Substitutions in a nanobody against a RelE/StbE family toxin

The target is a RelE/StbE family addiction module toxin from Lactobacillales.

Target sequence: MNKPEFDWGVEFQSYLDSLNEKDLAKFLAVIQRIEVSGIQDSIRKERVKRLEKDLYEIRAQTNEHWLRGCYFQLRGNQYYITHGFSKKSNQTPEKRNSTSKNDSQANHRIA

Starting nanobody, numbered sequentially rather than by an antibody scheme: QVQLVETGGGLVQPGGSLRLSCTASGYSFIARGMNWVRQAPGKGLEWLSGINGDGSRIYYVDSVKGRFTISRDNAKNTLYLQMNSLQPDDTAVYFCARSRLYRPSEYSLDYWGQGTQVTVSS

The predicted pose of the binder on its target:
Amino acid sequence: MNKPEFDWGVEFQSYLDSLNEKDLAKFLAVIQRIEVSGIQDSIRKERVKRLEKDLYEIRAQTNEHWLRGCYFQLRGNQYYITHGFSKKSNQTPEKRNSTSKNDSQANHRIA
Amino acid sequence: QVQLVETGGGLVQPGGSLRLSCTASGYSFIARGMNWVRQAPGKGLEWLSGINGDGSRIYYVDSVKGRFTISRDNAKNTLYLQMNSLQPDDTAVYFCARSRLYRPSEYSLDYWGQGTQVTVSS
């Protein structure tokens, strides 16, 4: 019923700004797909993985990189991406999820 | 270098319409929210509308809802403002401005265009 809505702050924005055009377009497309298809479908299709209770990972990739964004549910259908990272394809991602909740104060000032 | 260039301003009669364009260069356009802000003669800056990177979220101040429509064409790196039912109080310099983040923001705008004059007068 309620589509998930992702938001983020400066840390994840800085990660997006660092991506090349192909990786950026792919990551944004995956986020949009999750918002359209919902969280449960996205878990089944492996766009999202649960890392631990209340902590999840958006998963996208290109031929060159695995792209990851850690997020938690803020409230209702609202979700907050705390940070992201990339790995070359064929590498196991390191854990980058340990402090997401503590840094997650949402800036919801939308005019 | 980030550049934003507005076009489409001009003189129009009350009740008329104009479409403003803002062409962006020097950054990945889809990665940032975009905003329209205006400054009427003798007044401060007034944030009007914002749109996030993929265009899926759009915001307006109440005074322009129903009359103004923000949109973006990410293939052309261009932001638009369609303004209908213009009144003399809409006379202002109109600026496009880039958000620090993917979502638009009234308070965190890091690059601005030069502005384009809109004059609504008989």

Every structure and binding effect described here is a computed prediction, not a measurement.

Trial 1. Is I to M at position 30, in the binder's CDR1, expected to increase affinity for the target? Result: Yes, an increase is expected. I30 rests against the target's L28, while M30 keeps that contact and also reaches L24 and A25 on the same helix. Methionine is longer and more flexible than isoleucine, which probably lets it cover more of this hydrophobic patch. The M30 design becomes the baseline, the best design so far and the one the next trial builds on.

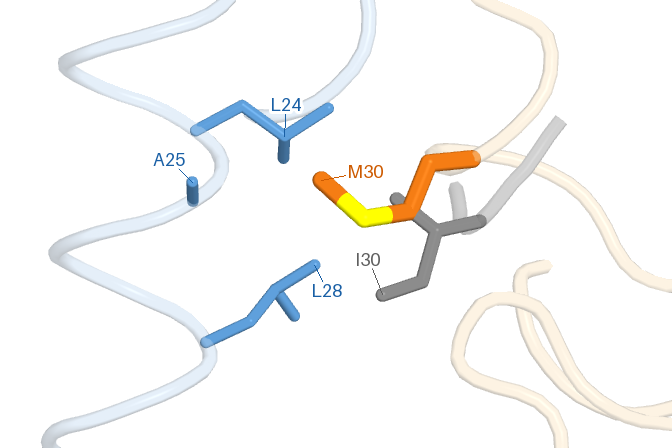
I to M at position 30, with the old side chain in gray, the new one in orange and target residues L24, A25 and L28 in blue. These views use one predicted model apiece and draw its polar contacts as dashes; the discussion ignores those that don't recur across predictions.

Trial 2. Would combining S to K at position 28 (CDR1), D to N at position 54 (CDR2) and Y to W at position 102 (CDR3) give a better binder? Result: Yes, a better binder is predicted. Where S28 only grazed the target, K28 hydrogen bonds to the target backbone at D17 and L19 and lies against L19, N20 and L24. Lysine's long, positively charged side chain may suit this spot because helix ends expose backbone carbonyls. Position 54 stays at the fringe, by the target's Q32. W102 keeps tyrosine's contact with target W8 and its backbone hydrogen bond to Q13, though it leaves L28 in this model, and the binder's A31 picks up target L24. No single substitution can be credited, and all three enter the baseline.

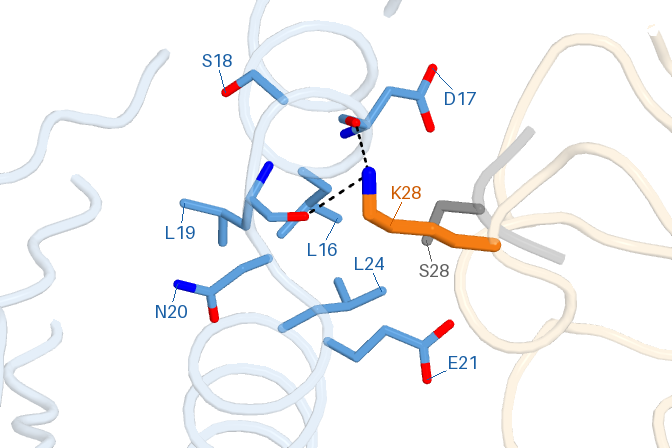
S to K at position 28, beside target residues including D17, L19, N20 and L24.

Trial 3. Does A to I at position 31, in CDR1, do anything to binding? Result: Yes, it is predicted to weaken it. I31 keeps alanine's backbone hydrogen bond to target Q13 and its contact with L24, and adds L16 and D17. Its neighbors give ground, however: binder K28, M30 and R32 lose their packing against target N20, A25 and Q13, respectively. A branched side chain seems to crowd the loop, so A31 stays.

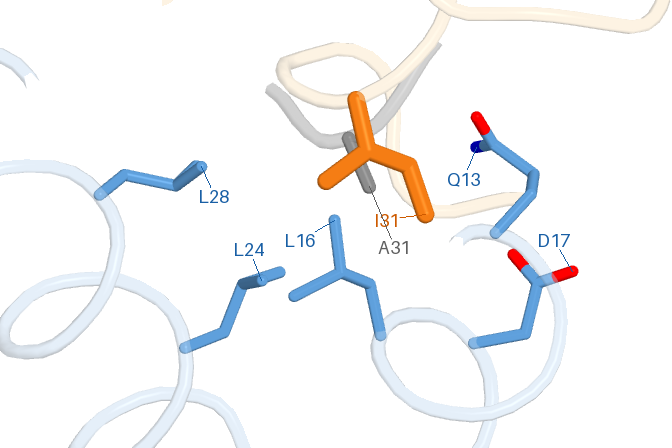
A to I at position 31, among target residues Q13, L16, D17, L24 and L28.

Trial 4. Is the variant with W to M at position 102 worse at binding than the baseline? Result: Yes, it is predicted to be far worse. M102 still meets target W8, keeps the backbone hydrogen bond to Q13 and even adds L28, so the contacts alone do not explain the drop. One possibility is that a broad, rigid ring fills the space beside W8 in a way that a thin, flexible chain cannot. The baseline keeps W102.

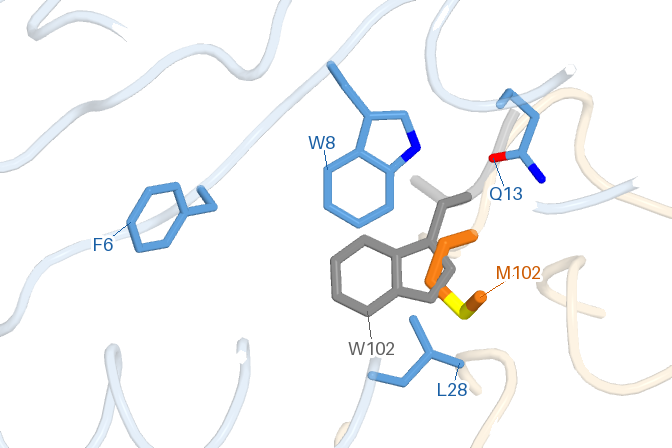
W to M at position 102, with target residues F6, W8, Q13 and L28.

Trial 5. Would R to N at position 103, in CDR3, tighten or loosen the grip on the target? Result: Likely neither, as predicted binding is about the same. R103 lies against target D7 and forms a salt bridge with it, which N103 replaces with a hydrogen bond. Elsewhere, binder R57 gains a hydrogen bond to the backbone of target F6, and binder K28 loses touch with target N20. D7 apparently does not require a charged partner. With no gain, R103 remains in the baseline.

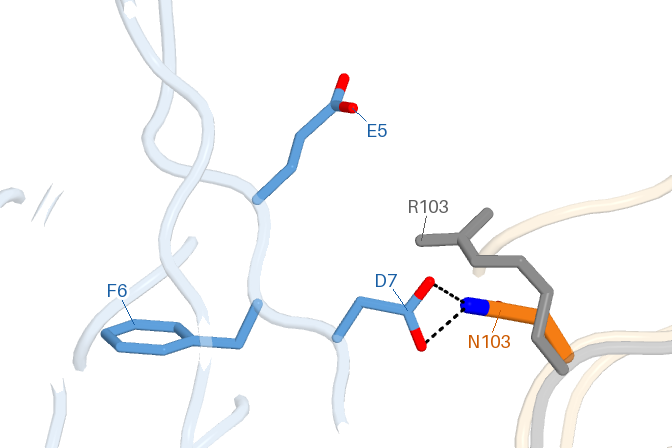
R to N at position 103, next to target residues E5, F6 and D7.

Trial 6. Is N to Y at position 54, in CDR2, expected to raise affinity? Result: No, a decrease is expected. N54 hardly reaches target Q32, whereas Y54 presses against L28 and Q32 and hydrogen bonds to E35. Binder R57 also gains the backbone hydrogen bond to target F6, while binder R32 loses its packing on target Q13. The added contacts make the decline hard to explain, though fitting in a large ring may carry a cost. N54 stays.

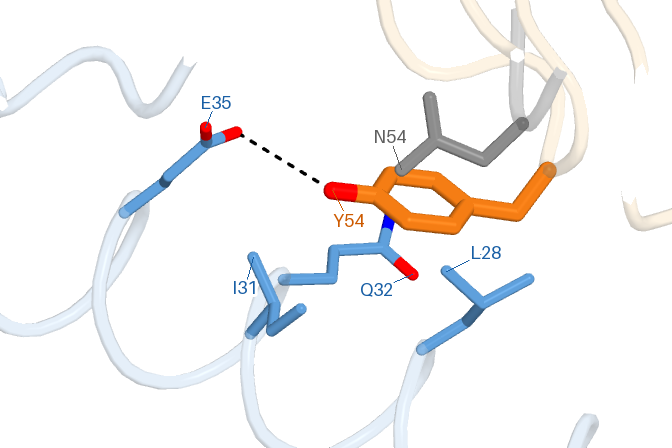
N to Y at position 54, with target residues L28, I31, Q32 and E35.

Trial 7. Would R to Y at position 32, in CDR1, make a better binder than the baseline? Result: Yes, the prediction is a better binder. R32 touches target Q13 and forms a salt bridge with D17. Y32 lies against both and hydrogen bonds to D17, while binder K28 shifts its packing from target N20 to D17. The ring plausibly offers the helix a flatter, firmer surface while still giving the acid a polar partner. Y32 joins the baseline.

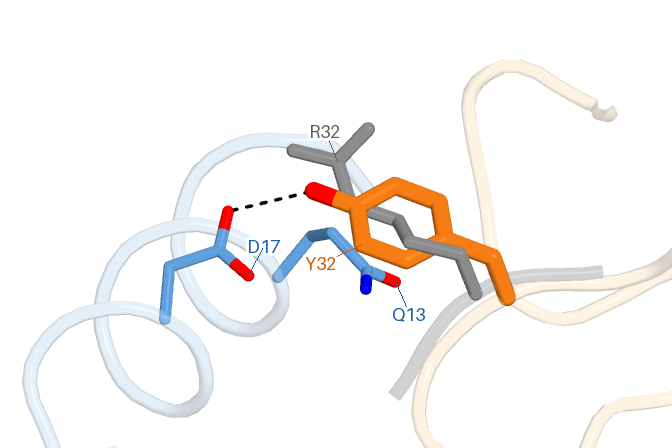
R to Y at position 32, beside target residues Q13 and D17.

Trial 8. Does R to T at position 103 affect binding at all? Result: Yes, it strengthens predicted binding. T103 trades arginine's packing and salt bridge with target D7 for a hydrogen bond, and binder R57 loses a salt bridge with target E5. Asparagine also hydrogen bonds to D7 in trial 5 without any gain, so that bond cannot be the whole reason. Threonine's compact, branched shape may help steady the loop. T103 is carried forward.

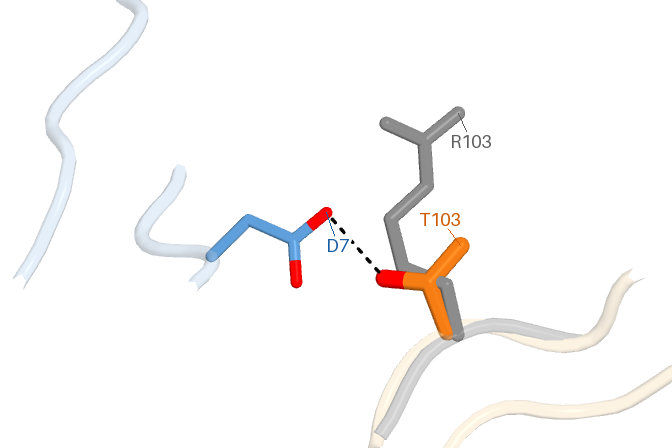
R to T at position 103, next to target residue D7.

Trial 9. Does the variant with R to I at position 57, in CDR2, bind worse than the baseline? Result: Yes, worse binding is predicted. R57 spans a strand and a helix of the target, lying along E5, hydrogen bonding to the backbone of F6 and forming a salt bridge with E35. I57 merely brushes E5. A short hydrocarbon side chain can make neither polar interaction, which probably accounts for the loss. R57 is retained.

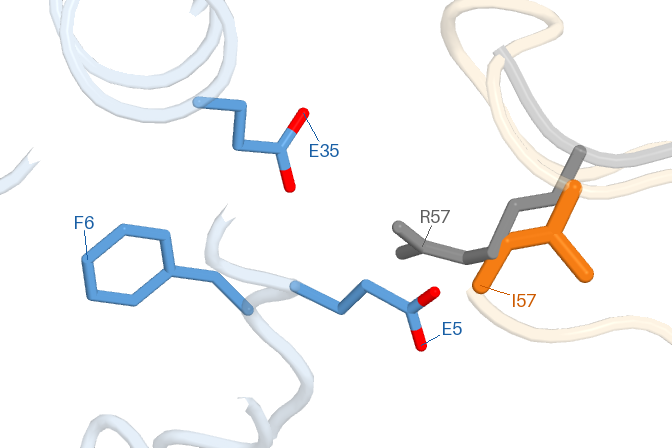
R to I at position 57, with target residues E5, F6 and E35.

Trial 10. Would R to H at position 57 tighten or loosen the binder's hold? Result: Loosen it, according to the prediction. H57 still rests on target E5, but the bonds to F6 and E35 are gone. Histidine is polar, yet shorter than arginine and mostly uncharged at neutral pH. Together with trial 9, this suggests that the site calls for reach and positive charge. The baseline is unchanged.

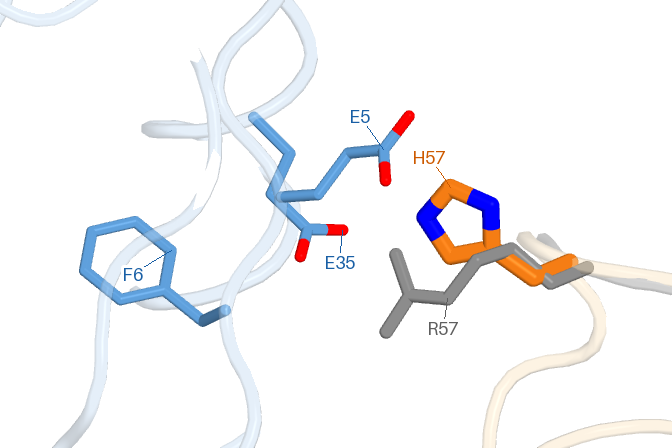
R to H at position 57, with target residues E5, F6 and E35.

Trial 11. Is T to N at position 103 expected to increase affinity? Result: No, affinity is expected to fall. Both residues hydrogen bond to target D7, and binder R57 even regains its salt bridge with target E5, so the contacts offer no explanation. The outcome does agree with trials 5 and 8, where asparagine matches arginine and threonine beats it. T103 stays.

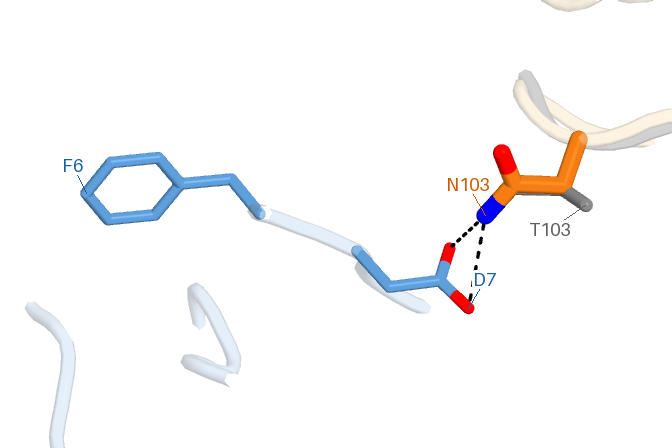
T to N at position 103, beside target residues F6 and D7.

Trial 12. Would K to S at position 28, L to G at position 101 and T to N at position 103 together give a better binder? Result: No, a worse binder is predicted. S28 loses lysine's hydrogen bonds to the target backbone. In CDR3, L101 covers target G9, V10 and Q13, whereas G101, with no side chain, only skims Q13. N103 keeps the bond to target D7, but binder W102 loses its backbone hydrogen bond to Q13, perhaps because glycine loosens the loop. Since N103 is unfavorable by itself, the cost of the other two substitutions is unknown. None is kept.

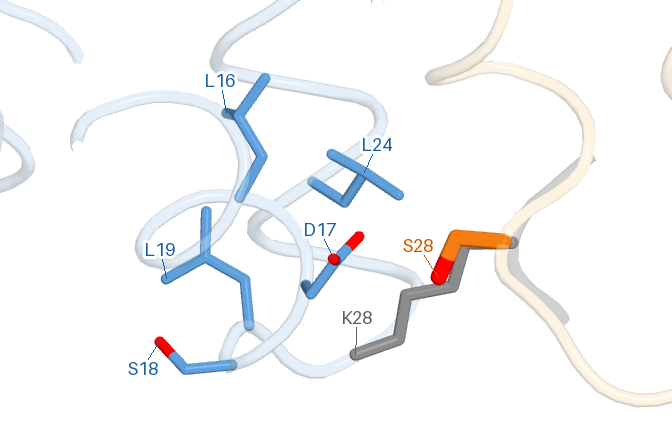
K to S at position 28, with target residues L16, D17, S18, L19 and L24.

Trial 13. Does binding change with K to S at position 28, M to I at position 30 and Y to R at position 32? Result: Yes, the modelled binding weakens. These substitutions restore the starting CDR1. S28 gives up the backbone hydrogen bonds to target D17 and L19, I30 withdraws from target L24 and A25, and R32 returns to a salt bridge with target D17. The decline fits trials 1 and 7, although it cannot be divided among the three. The baseline keeps K28, M30 and Y32.

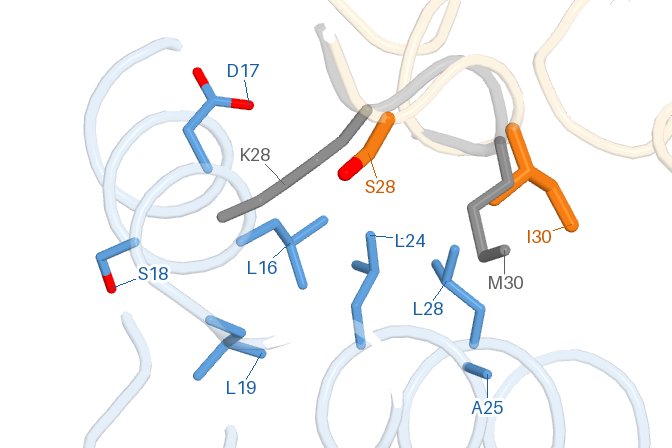
K to S at position 28 and M to I at position 30, with target residues including D17, L19, L24, A25 and L28.

Trial 14. Is a variant with R to H at position 57, W to Y at position 102 and T to H at position 103 worse than the baseline? Result: Yes, its predicted binding is far worse. H57 has no stable contact with the target, so arginine's links to E5, F6 and E35 vanish. Y102 touches the same target residues as tryptophan. H103 leans on target D7 and hydrogen bonds to the backbone of F6 instead. H57 is unfavorable alone in trial 10 and probably contributes, but this trial cannot separate the effects. All three are dropped.

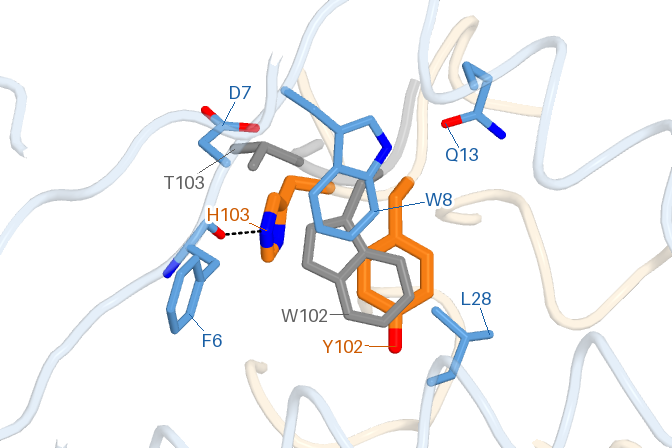
W to Y at position 102 and T to H at position 103, with target residues F6, D7, W8, Q13 and L28.

Trial 15. Would S to V at position 56, in CDR2, tighten or loosen the grip? Result: Probably neither, with computed binding about level. S56 makes only glancing contact with target E35, and V56 does the same with Q32. The position seems too peripheral for a swap from polar to hydrophobic to matter. S56 stays.

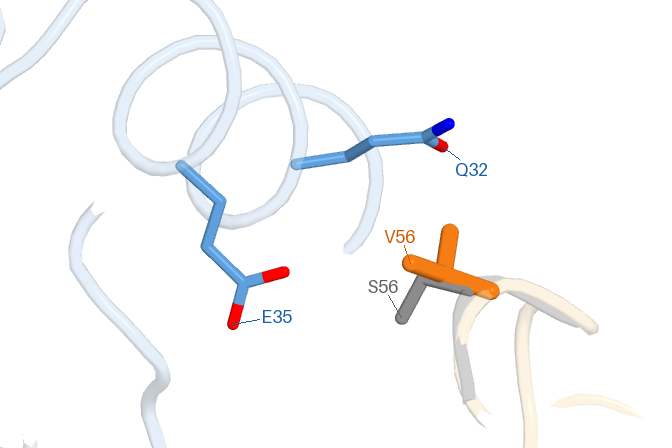
S to V at position 56, near target residues Q32 and E35.

Trial 16. Is W to Y at position 102, on its own, expected to improve affinity? Result: No, a decrease is expected. In this baseline both rings sit against target W8 and L28, and both residues make the backbone hydrogen bond to Q13. The contacts do not distinguish them, but tryptophan's larger ring system may fill the site more fully. This isolates a preference for W102 and suggests that it contributes to the gain in trial 2. W102 remains.

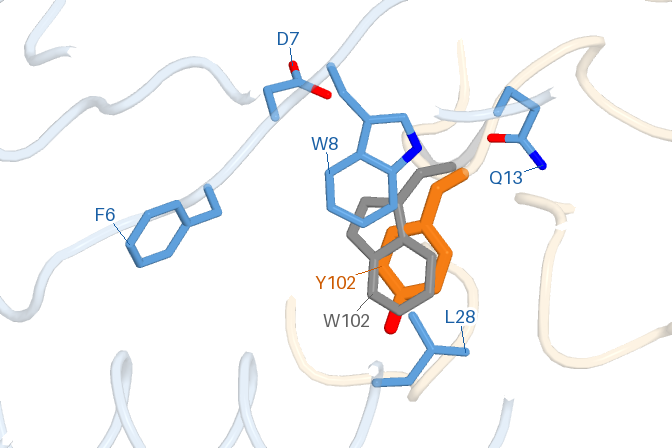
W to Y at position 102, with target residues F6, D7, W8, Q13 and L28.

Trial 17. Would K to S at position 28, N to S at position 54 and W to L at position 102 yield a better binder? Result: No, a far worse one is predicted. The variant cannot be placed on the target with any certainty, so its contacts are unknown. It lacks both the lysine that bonds to the target backbone and the ring beside target W8. Trials 4 and 16 make the loss of W102 a likely factor, without singling it out. The baseline stands.

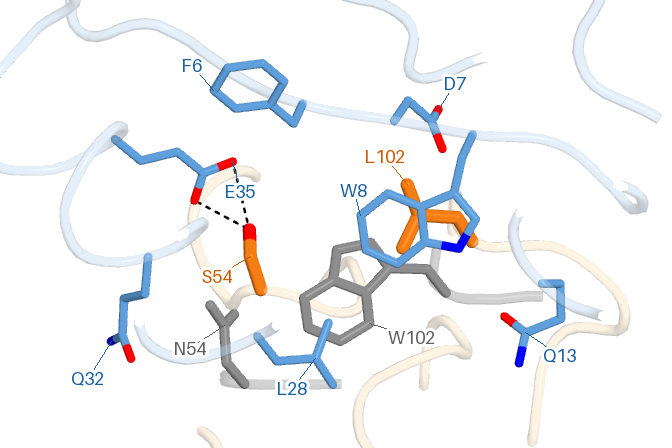
W to L at position 102 and N to S at position 54, with target residues including W8, Q13, L28, Q32 and E35.

Trial 18. Does S to I at position 56 do anything to binding? Result: Not really, it is predicted to be neutral. I56 settles against target Q32, where serine only grazed E35. As with valine, extra hydrophobic surface at this polar edge seems to earn little, even when it makes contact. S56 is kept.

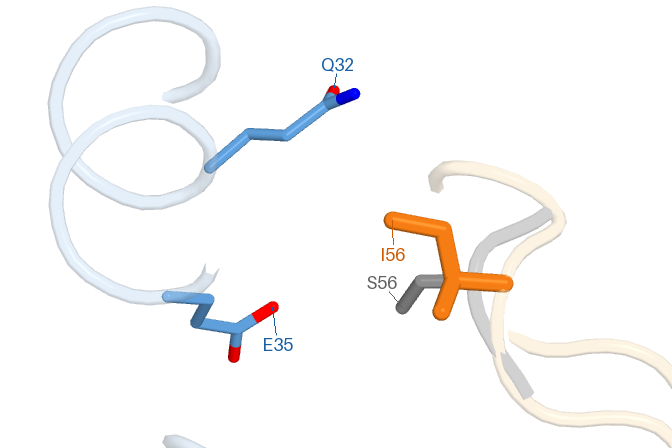
S to I at position 56, near target residues Q32 and E35.

The best design overall is the baseline reached in trial 8. It carries S to K at position 28, I to M at position 30, R to Y at position 32, D to N at position 54, Y to W at position 102 and R to T at position 103. It is predicted to bind far better than the starting nanobody, and its interface is modelled with confidence.

Final sequence: QVQLVETGGGLVQPGGSLRLSCTASGYKFMAYGMNWVRQAPGKGLEWLSGINGNGSRIYYVDSVKGRFTISRDNAKNTLYLQMNSLQPDDTAVYFCARSRLWTPSEYSLDYWGQGTQVTVSS

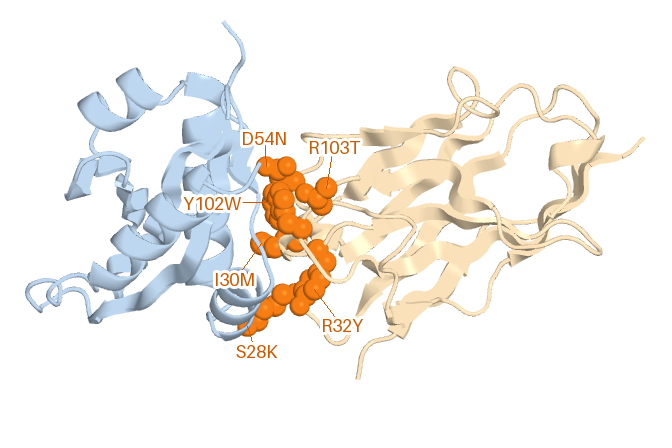
The whole final complex, with the target in pale blue, the binder in pale orange and the side chains that differ from the start as orange spheres.

What does this target want from a binder? In CDR1, the predictions favor close coverage of the target's helices. That means a long hydrogen bond donor, K28, at the backbone of target D17 and L19, and a flexible hydrophobic residue, M30, across target L24, A25 and L28. It also means a small A31 and an aromatic Y32 that lies against target Q13 and D17.

In CDR2 and CDR3, they favor a long, positive R57 linking target F6 and E35, a large aromatic W102 against target W8 and L28, and a compact, polar T103 at target D7. Binder L101 covers target G9, V10 and Q13, though it is never tested alone.

The predictions argue against bulky residues like isoleucine at binder position 31 or tyrosine at 54, shorter side chains at 57 and smaller ones at 102. Position 56 accepts valine or isoleucine without benefit. Extra contacts and salt bridges are unreliable guides here, since replacing the salt-bridging arginines at binder positions 32 and 103 with tyrosine and threonine improves predicted binding, while both replacements tried at 57 weaken it.